Antibody substitutions against a HicB family antitoxin

A tryptophan in a helix was the most distinctive residue of this site, which also took in glutamates and a stretch of strands bearing aromatic residues and glycines. The target was a type II toxin-antitoxin system HicB family antitoxin from Actinomycetota, possibly a single domain of it, and the binder was an antibody Fv. All structures and outcomes were predicted by computer, and none was measured.

Target sequence: MNVRILHHHEPPYGWWFDSPDVPGLSGSADTLAVARGEAESVVRWHLTCEAEEAGLPAPDIAAVEFEHFVNDPAAAVPAAA

Starting design: VH: EVQLVESGGGLVQPGGSLRLSCAASGFTFRLGQIHWVRQAPGKGLEWVAYINILIGLTSYADSVKGRFTISADTSKNTAYLQMNSLRAEDTAVYYCARGKEPNNNYLDYWGQGTLVTVSS VL: DIQMTQSPSSLSASVGDRVTITCRASQSVFNFLAWYQQKPGKAPKLLIYSTSKLASGVPSRFSGSRSGTDFTLTISSLQPEDFATYYCQQTRLLPLTFGQGTKVEIK

Predicted structure:
């Protein structure tokens, strides 16, 4: 399963994120590095809650793959990989 | 089909105590977050307290810290607000409400409220 | 603590009018802002979360927007059922804080 995470930079206040693949997912952090880790943790939490509420088996949260994107119009430099 | 039902409101003297209950249904209670929000007669909304049930994390408004305690009993799908050392300014309708997202604290379902009156 | 300053405190409008309500945060809340509708004698109802996302079942005449720390709720064509008090709430940091409310009266 692949989850896209969009990170939005708002200097000097920090970063916030959402996802087109997990409606309602959001959060924030002071740095992009922290925001990446927080976003993955929150997605795994969300998937676990959805499965439990649907009466489904716990998902394989270790198998979830993430694509992180930076949506920062002020930054013209392409992501390094 | 998410429902939250408050109970336990009533008339109490200053310095007294009261325990409110929030009976929950239609979602997995142990994975939820429950907030208490109050509204004094003719006034706006004031956040009071929160519990993340799974991890037991709690937080309180400064106006109630040390006097109010939020808790949850997962065997009864019920959250509680223990209110001690009550004051006239605690008079309000008390709502319980569900927070859905761990890092974005909007309240998507609300109970109908229970009235607490603190008066001599 | 983050203070939320809401304006106006009340307004009167006719059915079909465009209505705007504003809310200003005392510090950044990113897009973590919700709007609630409350009718007399009823609990609040979530209208909008994350600045602009409509809660389930909310009519598309309701919309939200942001400019920095200023947030706007817009009702594009006021309906009789929109008579209510509206509250903003920052959802970023505990303690959660609400604006003081805006009462919308239908002429």
């Amino acid at each position: 399963m692949n989850v896209r995470i969009l990170h939005h930079h708002e200097p000097p206040y920090g970063w916030w994120f959402d996802s087109p693949d997990v409606p309602g997912l959001s959060g924030s952090a002071d740095t992009l590095a922290v925001a990446r880790g927080e976003a993955e943790s929150v997605v795994r939490w969300h998937l676990t809650c959805e499965a439990e509420e649907a009466g489904l088996p716990a998902p394989d949260i270790a198998a979830v793959e993430f694509e992180h994107f930076v949506n920062d119009p002020a930054a013209a430099v392409p992501a390094a990989a | 089909e998410v429902q939250l039902v408050e109970s336990g409101g009533g008339l109490v003297q200053p310095g007294g105590s009261l325990r409110l209950s929030c009976a929950a249904s239609g979602f997995t209670f142990r994975l939820g977050q429950i907030h208490w929000v109050r509204q004094a007669p003719g006034k706006g909304l004031e956040w009071v307290a929160y519990i993340n049930i799974l991890i037991g994390l709690t937080s309180y408004a400064d106006s109630v810290k040390g006097r109010f305690t939020i808790s949850a009993d997962t065997s009864k799908n019920t959250a509680y607000l223990q209110m001690n050392s009550l004051r006239a300014e605690d008079t309000a309708v008390y709502y319980c409400a569900r927070g859905k997202e761990p890092n974005n604290n909007y309240l998507d379902y609300w109970g109908q409220g229970t009235l607490v009156t603190v008066s001599s | 603590d983050i203070q939320m300053t809401q304006s106006p405190s009340s307004l009167s409008a006719s059915v079909g009018d465009r209505v705007t309500i504003t809310c200003r945060a005392s510090q950044s809340v990113f897009n973590f802002l919700a709007w609630y509708q409350q009718k007399p004698g009823k609990a609040p109802k979530l209208l909008i979360y994350s600045t602009s996302k409509l809660a389930s079942g909310v009519p598309s005449r309701f919309s939200g927007s942001r400019s920095g720390t200023d947030f706007t709720l817009t009702i594009s064509s006021l309906q009789p059922e929109d008579f209510a008090t509206y509250y903003c709430q920052q959802t970023r940091l505990l303690p959660l804080t609400f604006g003081q409310g805006t009462k919308v009266e239908i002429k």

Numbering runs sequentially along each chain. Binder residues are marked VH or VL, and unmarked residues are the target's.

1. The first candidate combined VH R to I at position 98, VH P to A at 102 and VL Y to F at 49. The arginine had grazed E53, the proline had rested on V42 and W45, and the tyrosine on G24. The predicted consequence for complex formation was a loss. The pose shifted: VH I98 met W45, VH A102 moved to G24 and H46, and VL F49 lost contact. VH R30 also lost its salt bridge to E52, suggesting a poorer fit along the helix.

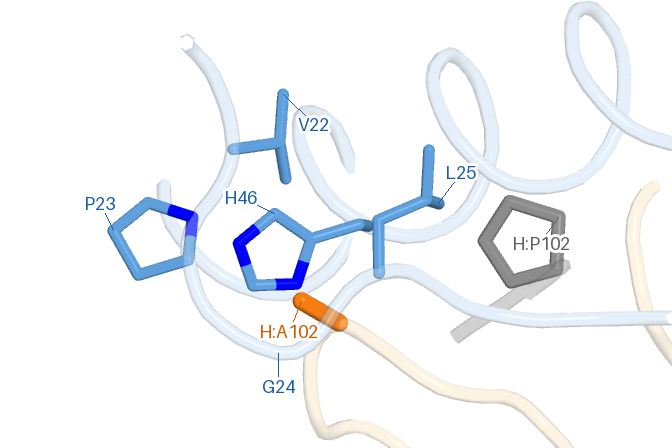
VH P to A at 102 near G24 and H46, with the old binder laid onto the new pose (old side chain gray, new orange, target blue). The close-ups each come from a single predicted structure, whose polar contacts are dashed; the text follows the consensus of the predictions, so the two can differ.

2. VH T to P at position 28 accompanied VH N to Y at 103. The threonine had touched E52, while the asparagine only skimmed S26, G27, E38 and V42. The variant was predicted to bind about as well, and was not kept. The proline reached E52 and E53, and the tyrosine lay against V42 and hydrogen-bonded to E38, without evident net benefit.

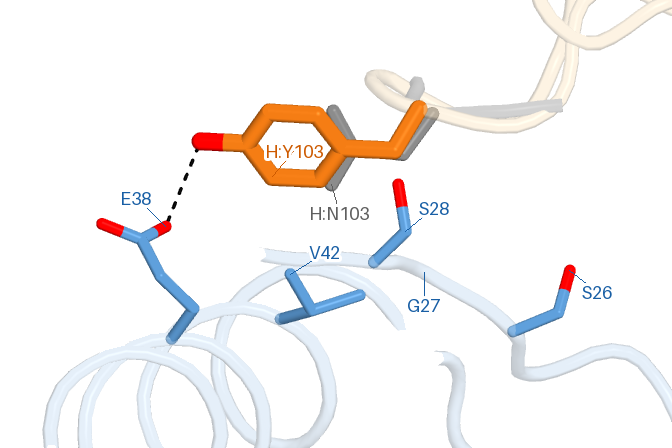
VH N to Y at 103, beside E38 and V42.

3. VH L to I at position 31 was joined by VL F to Y at both 30 and 32. The leucine had covered W45, C49 and E52; VL F30 had lain across E10, Y13, G14, W16 and S28, and VL F32 across W16 and S26 to S28. Far weaker binding was expected, and no reliable complex emerged. The added hydroxyls may have been hard to accommodate against the strands.

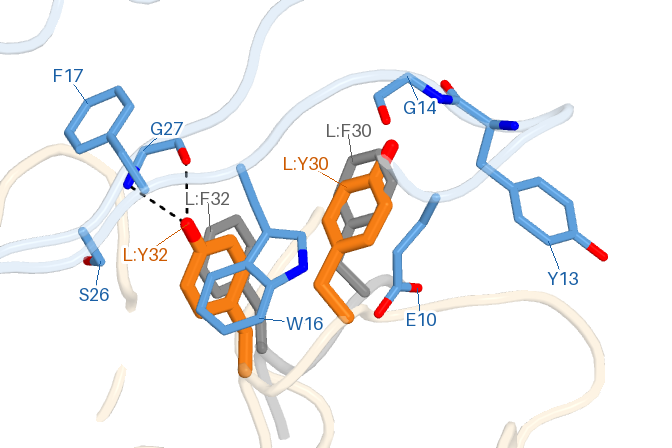
VL F to Y at 30 and 32, near Y13, W16 and G27.

4. This candidate carried VH E to M at position 101 and VL F to P at 30. The glutamate had touched G24 and hydrogen-bonded to H46, and the phenylalanine had covered the patch around G14. Together they were computed to reduce affinity sharply. The binder could not be placed with confidence, perhaps because proline offered no broad ring face and constrained the loop.

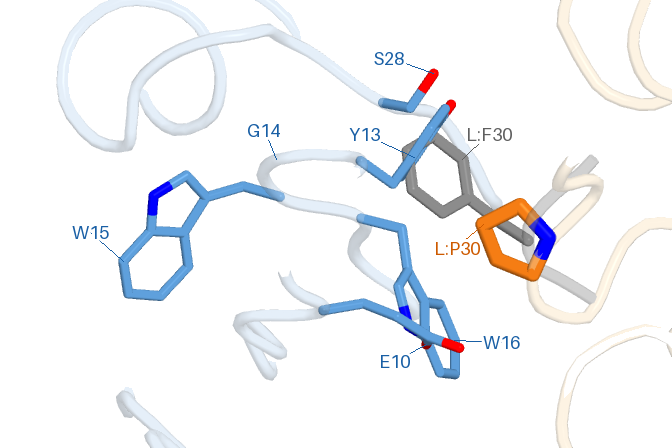
VL F to P at 30, near Y13, G14 and W16.

5. VH T to P at position 28 and N to Y at 103 returned with VH E to N at 101, whose glutamate had met G24 and H46. The design ended up a stronger predicted binder and became the running best. VH N101 hydrogen-bonded to S26 and to the backbone of G24 and S26, while VH Y103 engaged G27, V42 and E38. Only position 101 differed from candidate 2, so asparagine made the difference in this background, probably because a short neutral amide suited the exposed backbone.

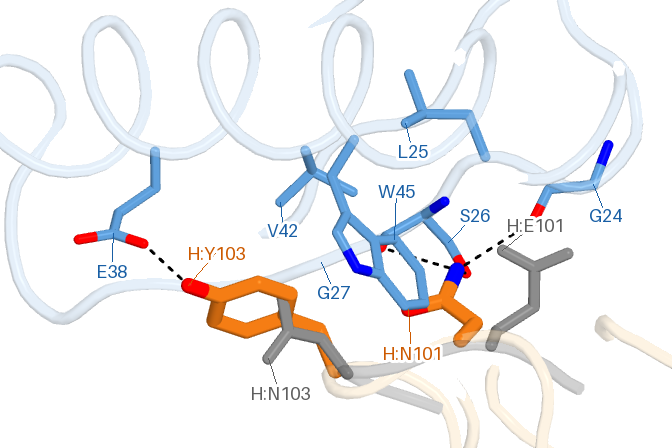
VH E to N at 101 and N to Y at 103, near G24, S26, E38 and V42.

6. Three VH substitutions followed: G to H at position 26, L to I at 31 and P to K at 102. The old residues had respectively brushed E53, covered W45 and C49, and touched W45. No clear change in binding was predicted, and the running best stood. Isoleucine kept the leucine's contacts, histidine made none, and lysine scarcely reached E38. This tolerance of isoleucine pointed to the VL tyrosines as the likelier problem in candidate 3.

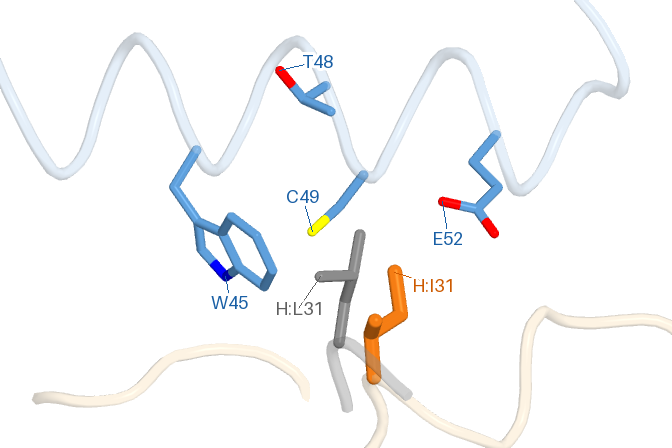
VH L to I at 31, beside W45 and C49.

7. VL K to L at position 53 and L to E at 94 replaced residues with no stable target contact. The variant was predicted to bind better and became the running best. The leucine only brushed G24, the glutamate stayed clear, and VH N101 lost some hydrogen bonds, so the contacts did not explain the gain.

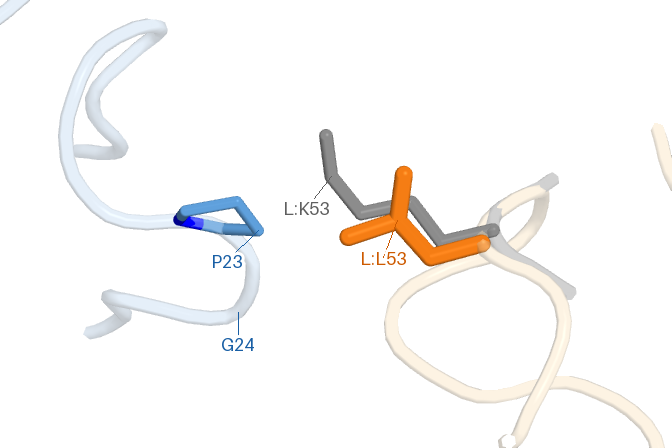
VL K to L at 53, near P23 and G24.

8. VH F to N at position 27, VH N to H at 101 and VL F to H at 32 altered contacts with E53, the S26 backbone and the W16 patch, respectively. Binding was expected to be weaker than for the running best. VH N27 hardly reached E53, VH H101 turned to H46, and VH Y103 lost its bond to E38. VL H32 bonded to S26 but left W16 and S28, probably a poor exchange for nonpolar packing.

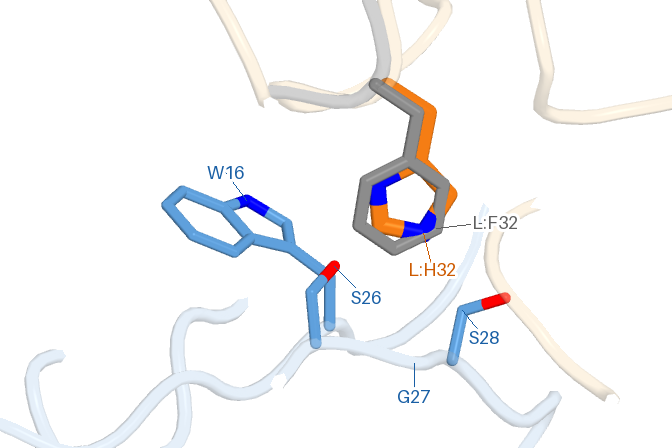
VL F to H at 32, near W16 and S26.

9. This candidate made VH G to A at position 32, N to I at 52, G to D at 56 and L to D at 57, all at residues without lasting target contact. The set was computed to raise affinity and became the running best. The new residues also stayed off the target, but VH L31 gained contact with W45 and VH Y103 with S28. An indirect effect on loop shape was plausible, though no single substitution could be credited.

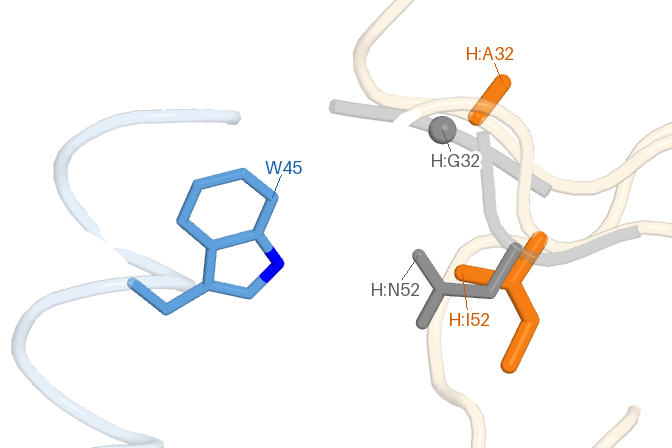
VH N to I at 52 and G to A at 32, shown with W45.

10. VH L to E at position 54 came with VL S to V at 28, F to V at 30 and S to L at 50. The leucine had leaned on W45, VL S28 had bonded to E10, VL F30 had covered the G14 patch, and VL S50 had grazed S26. The result was a far weaker predicted binder with no dependable pose. A charge beside W45 and the loss of an aromatic ring were both plausible causes.

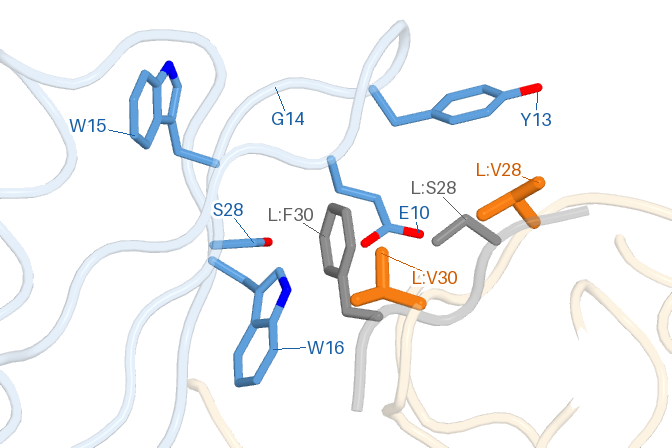
VL F to V at 30 and S to V at 28, near E10, Y13 and W16.

11. VH R to K at position 98 and Y to W at 103 were combined with VL F to M at 30 and R to N at 92. The arginines had held E53 and the Y13 backbone, respectively, and the rings had covered the G27 and G14 regions. A large loss was predicted. Methionine preserved the phenylalanine's contacts and tryptophan still bonded to E38, but it left G27 and S28. Both arginine interactions vanished, as did the salt bridge from VH K100 to E53, which may have accounted for much of the decline.

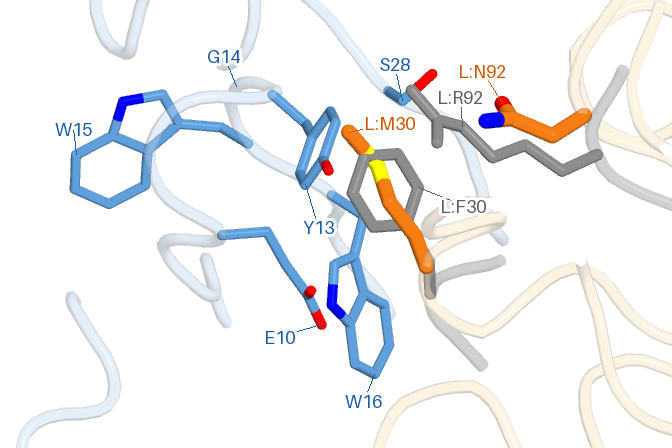
VL F to M at 30 and R to N at 92, near Y13, W16 and S28.

12. VH L to W at position 31, VH Y to R at 103 and VL F to N at 30 replaced residues lying against W45, V42 and W16, respectively. The variant was predicted to bind far worse. No credible complex was obtained, possibly because tryptophan crowded the helix while polar side chains displaced well-seated rings.

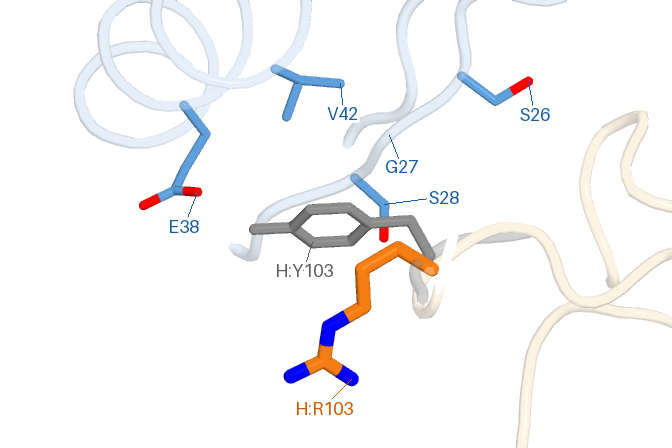
VH Y to R at 103 near E38 and V42, with the variant laid onto the earlier design's pose.

13. This candidate made VH K to S at position 100, N to F at 101 and Y to R at 103, with VL F to Q at 30. The old residues had engaged E53, the S26 backbone, E38 and V42, and the G14 patch, respectively. Much weaker binding was expected. The pose was unresolved, presumably because so many interactions were disturbed together.

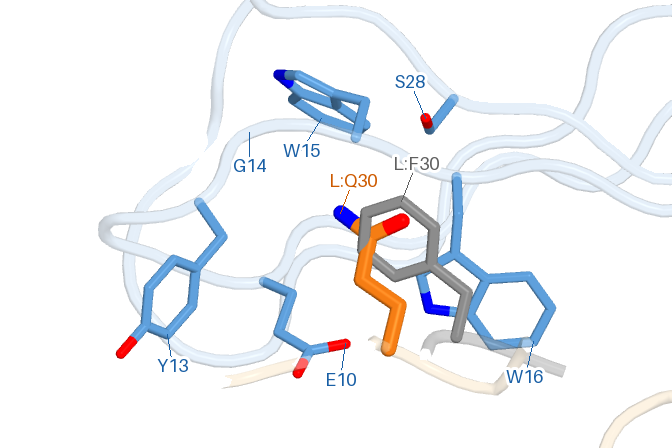
VL F to Q at 30, near Y13, G14 and W16.

14. VH P to A at position 28, L to F at 54 and K to Y at 100 changed residues touching E52 and E53, W45, and E53, respectively. They were computed to reduce affinity. Alanine kept only E52, phenylalanine stayed on W45, and tyrosine met C49 and hydrogen-bonded to E53. That neutral bond may not have made up for the salt bridge.

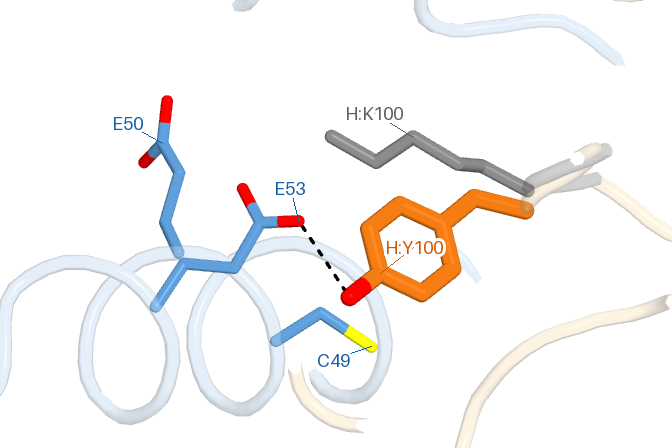
VH K to Y at 100, near C49 and E53.

15. VH N to Y at position 101 and VL R to P at 92 replaced residues bonded to the backbone of S26 and Y13, respectively. The design ended up a far weaker predicted binder. Proline made no contact, and the new tyrosine swung toward H46, C49 and E50. VH Y103 lost G27, S28 and E38, suggesting that the bulkier neighbor had displaced the loop.

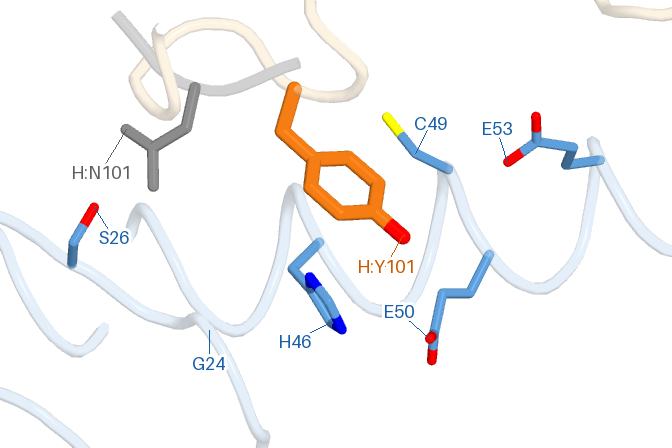
VH N to Y at 101, near S26, H46 and C49.

16. VH R to N at position 98 and Y to W at 103 accompanied VL N to Y at 31 and F to L at 32. The arginine had paired with E53, the tyrosine had bonded to E38, and both VL residues had touched W16. The predicted consequence was a large loss, with no trustworthy pose. Tryptophan at VH 103 had allowed a pose in candidate 11, so it was unlikely to be the sole cause.

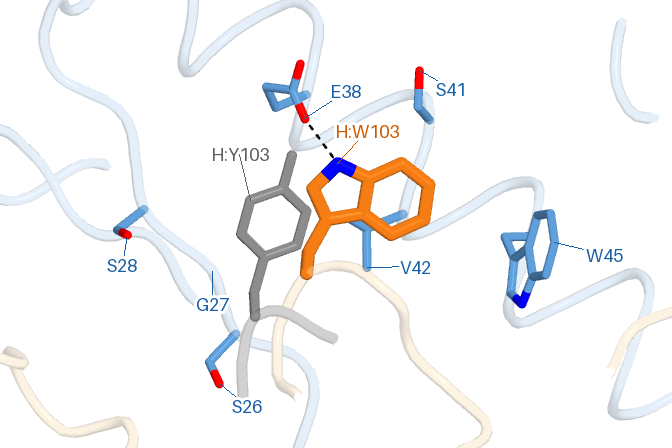
VH Y to W at 103, near E38, V42 and W45.

17. VH K to S at position 100 and VL N to A at 31 replaced partners of E53 and W16, respectively. The variant was predicted to bind far worse. Alanine still touched W16, but serine did not reach the target, and VL Q27 and VL R92 lost Y13. The missing salt bridge was a likely contributor, although it was not isolated.

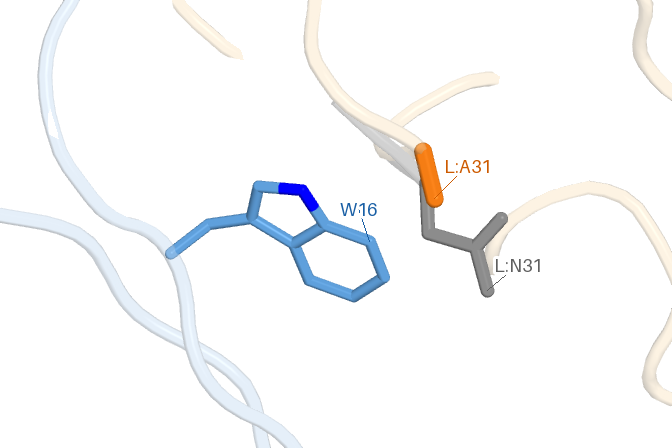
VL N to A at 31, beside W16.

Candidate 9 was the best design overall, carrying the substitutions of candidates 5, 7 and 9. It had a confidently modelled interface and far better predicted binding than the start.

Final design: VH: EVQLVESGGGLVQPGGSLRLSCAASGFPFRLAQIHWVRQAPGKGLEWVAYIIILIDDTSYADSVKGRFTISADTSKNTAYLQMNSLRAEDTAVYYCARGKNPYNNYLDYWGQGTLVTVSS VL: DIQMTQSPSSLSASVGDRVTITCRASQSVFNFLAWYQQKPGKAPKLLIYSTSLLASGVPSRFSGSRSGTDFTLTISSLQPEDFATYYCQQTRLEPLTFGQGTKVEIK

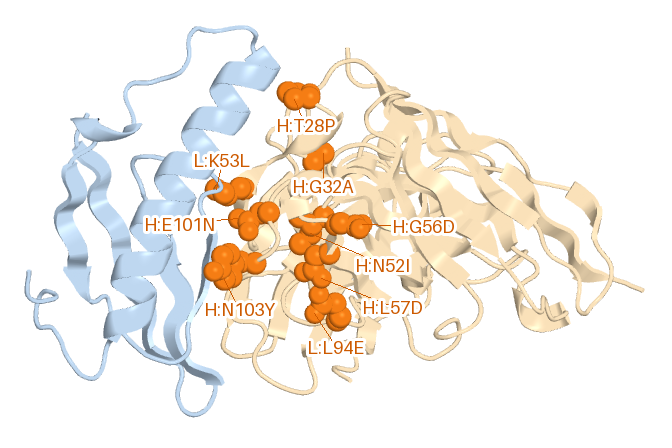
The whole final complex, with the target pale blue, the binder pale orange and side chains differing from the start as orange spheres.

The predictions favored phenylalanines at VL 30 and 32 over the strands around G14, W16 and G27, and aliphatic residues at VH 31 and 54 against W45. They favored a small amide at VH 101 for the S26 backbone, with tyrosine at VH 103 spanning V42 and E38. Basic residues suited the acidic rim: VH R30 at E52, VH R98 and VH K100 at E53, and VL R66 at E10, while VL R92 held the Y13 backbone. The changes to avoid, though tested only in combinations, were replacing either VL phenylalanine, enlarging VH 101, and removing the positive charges facing E53.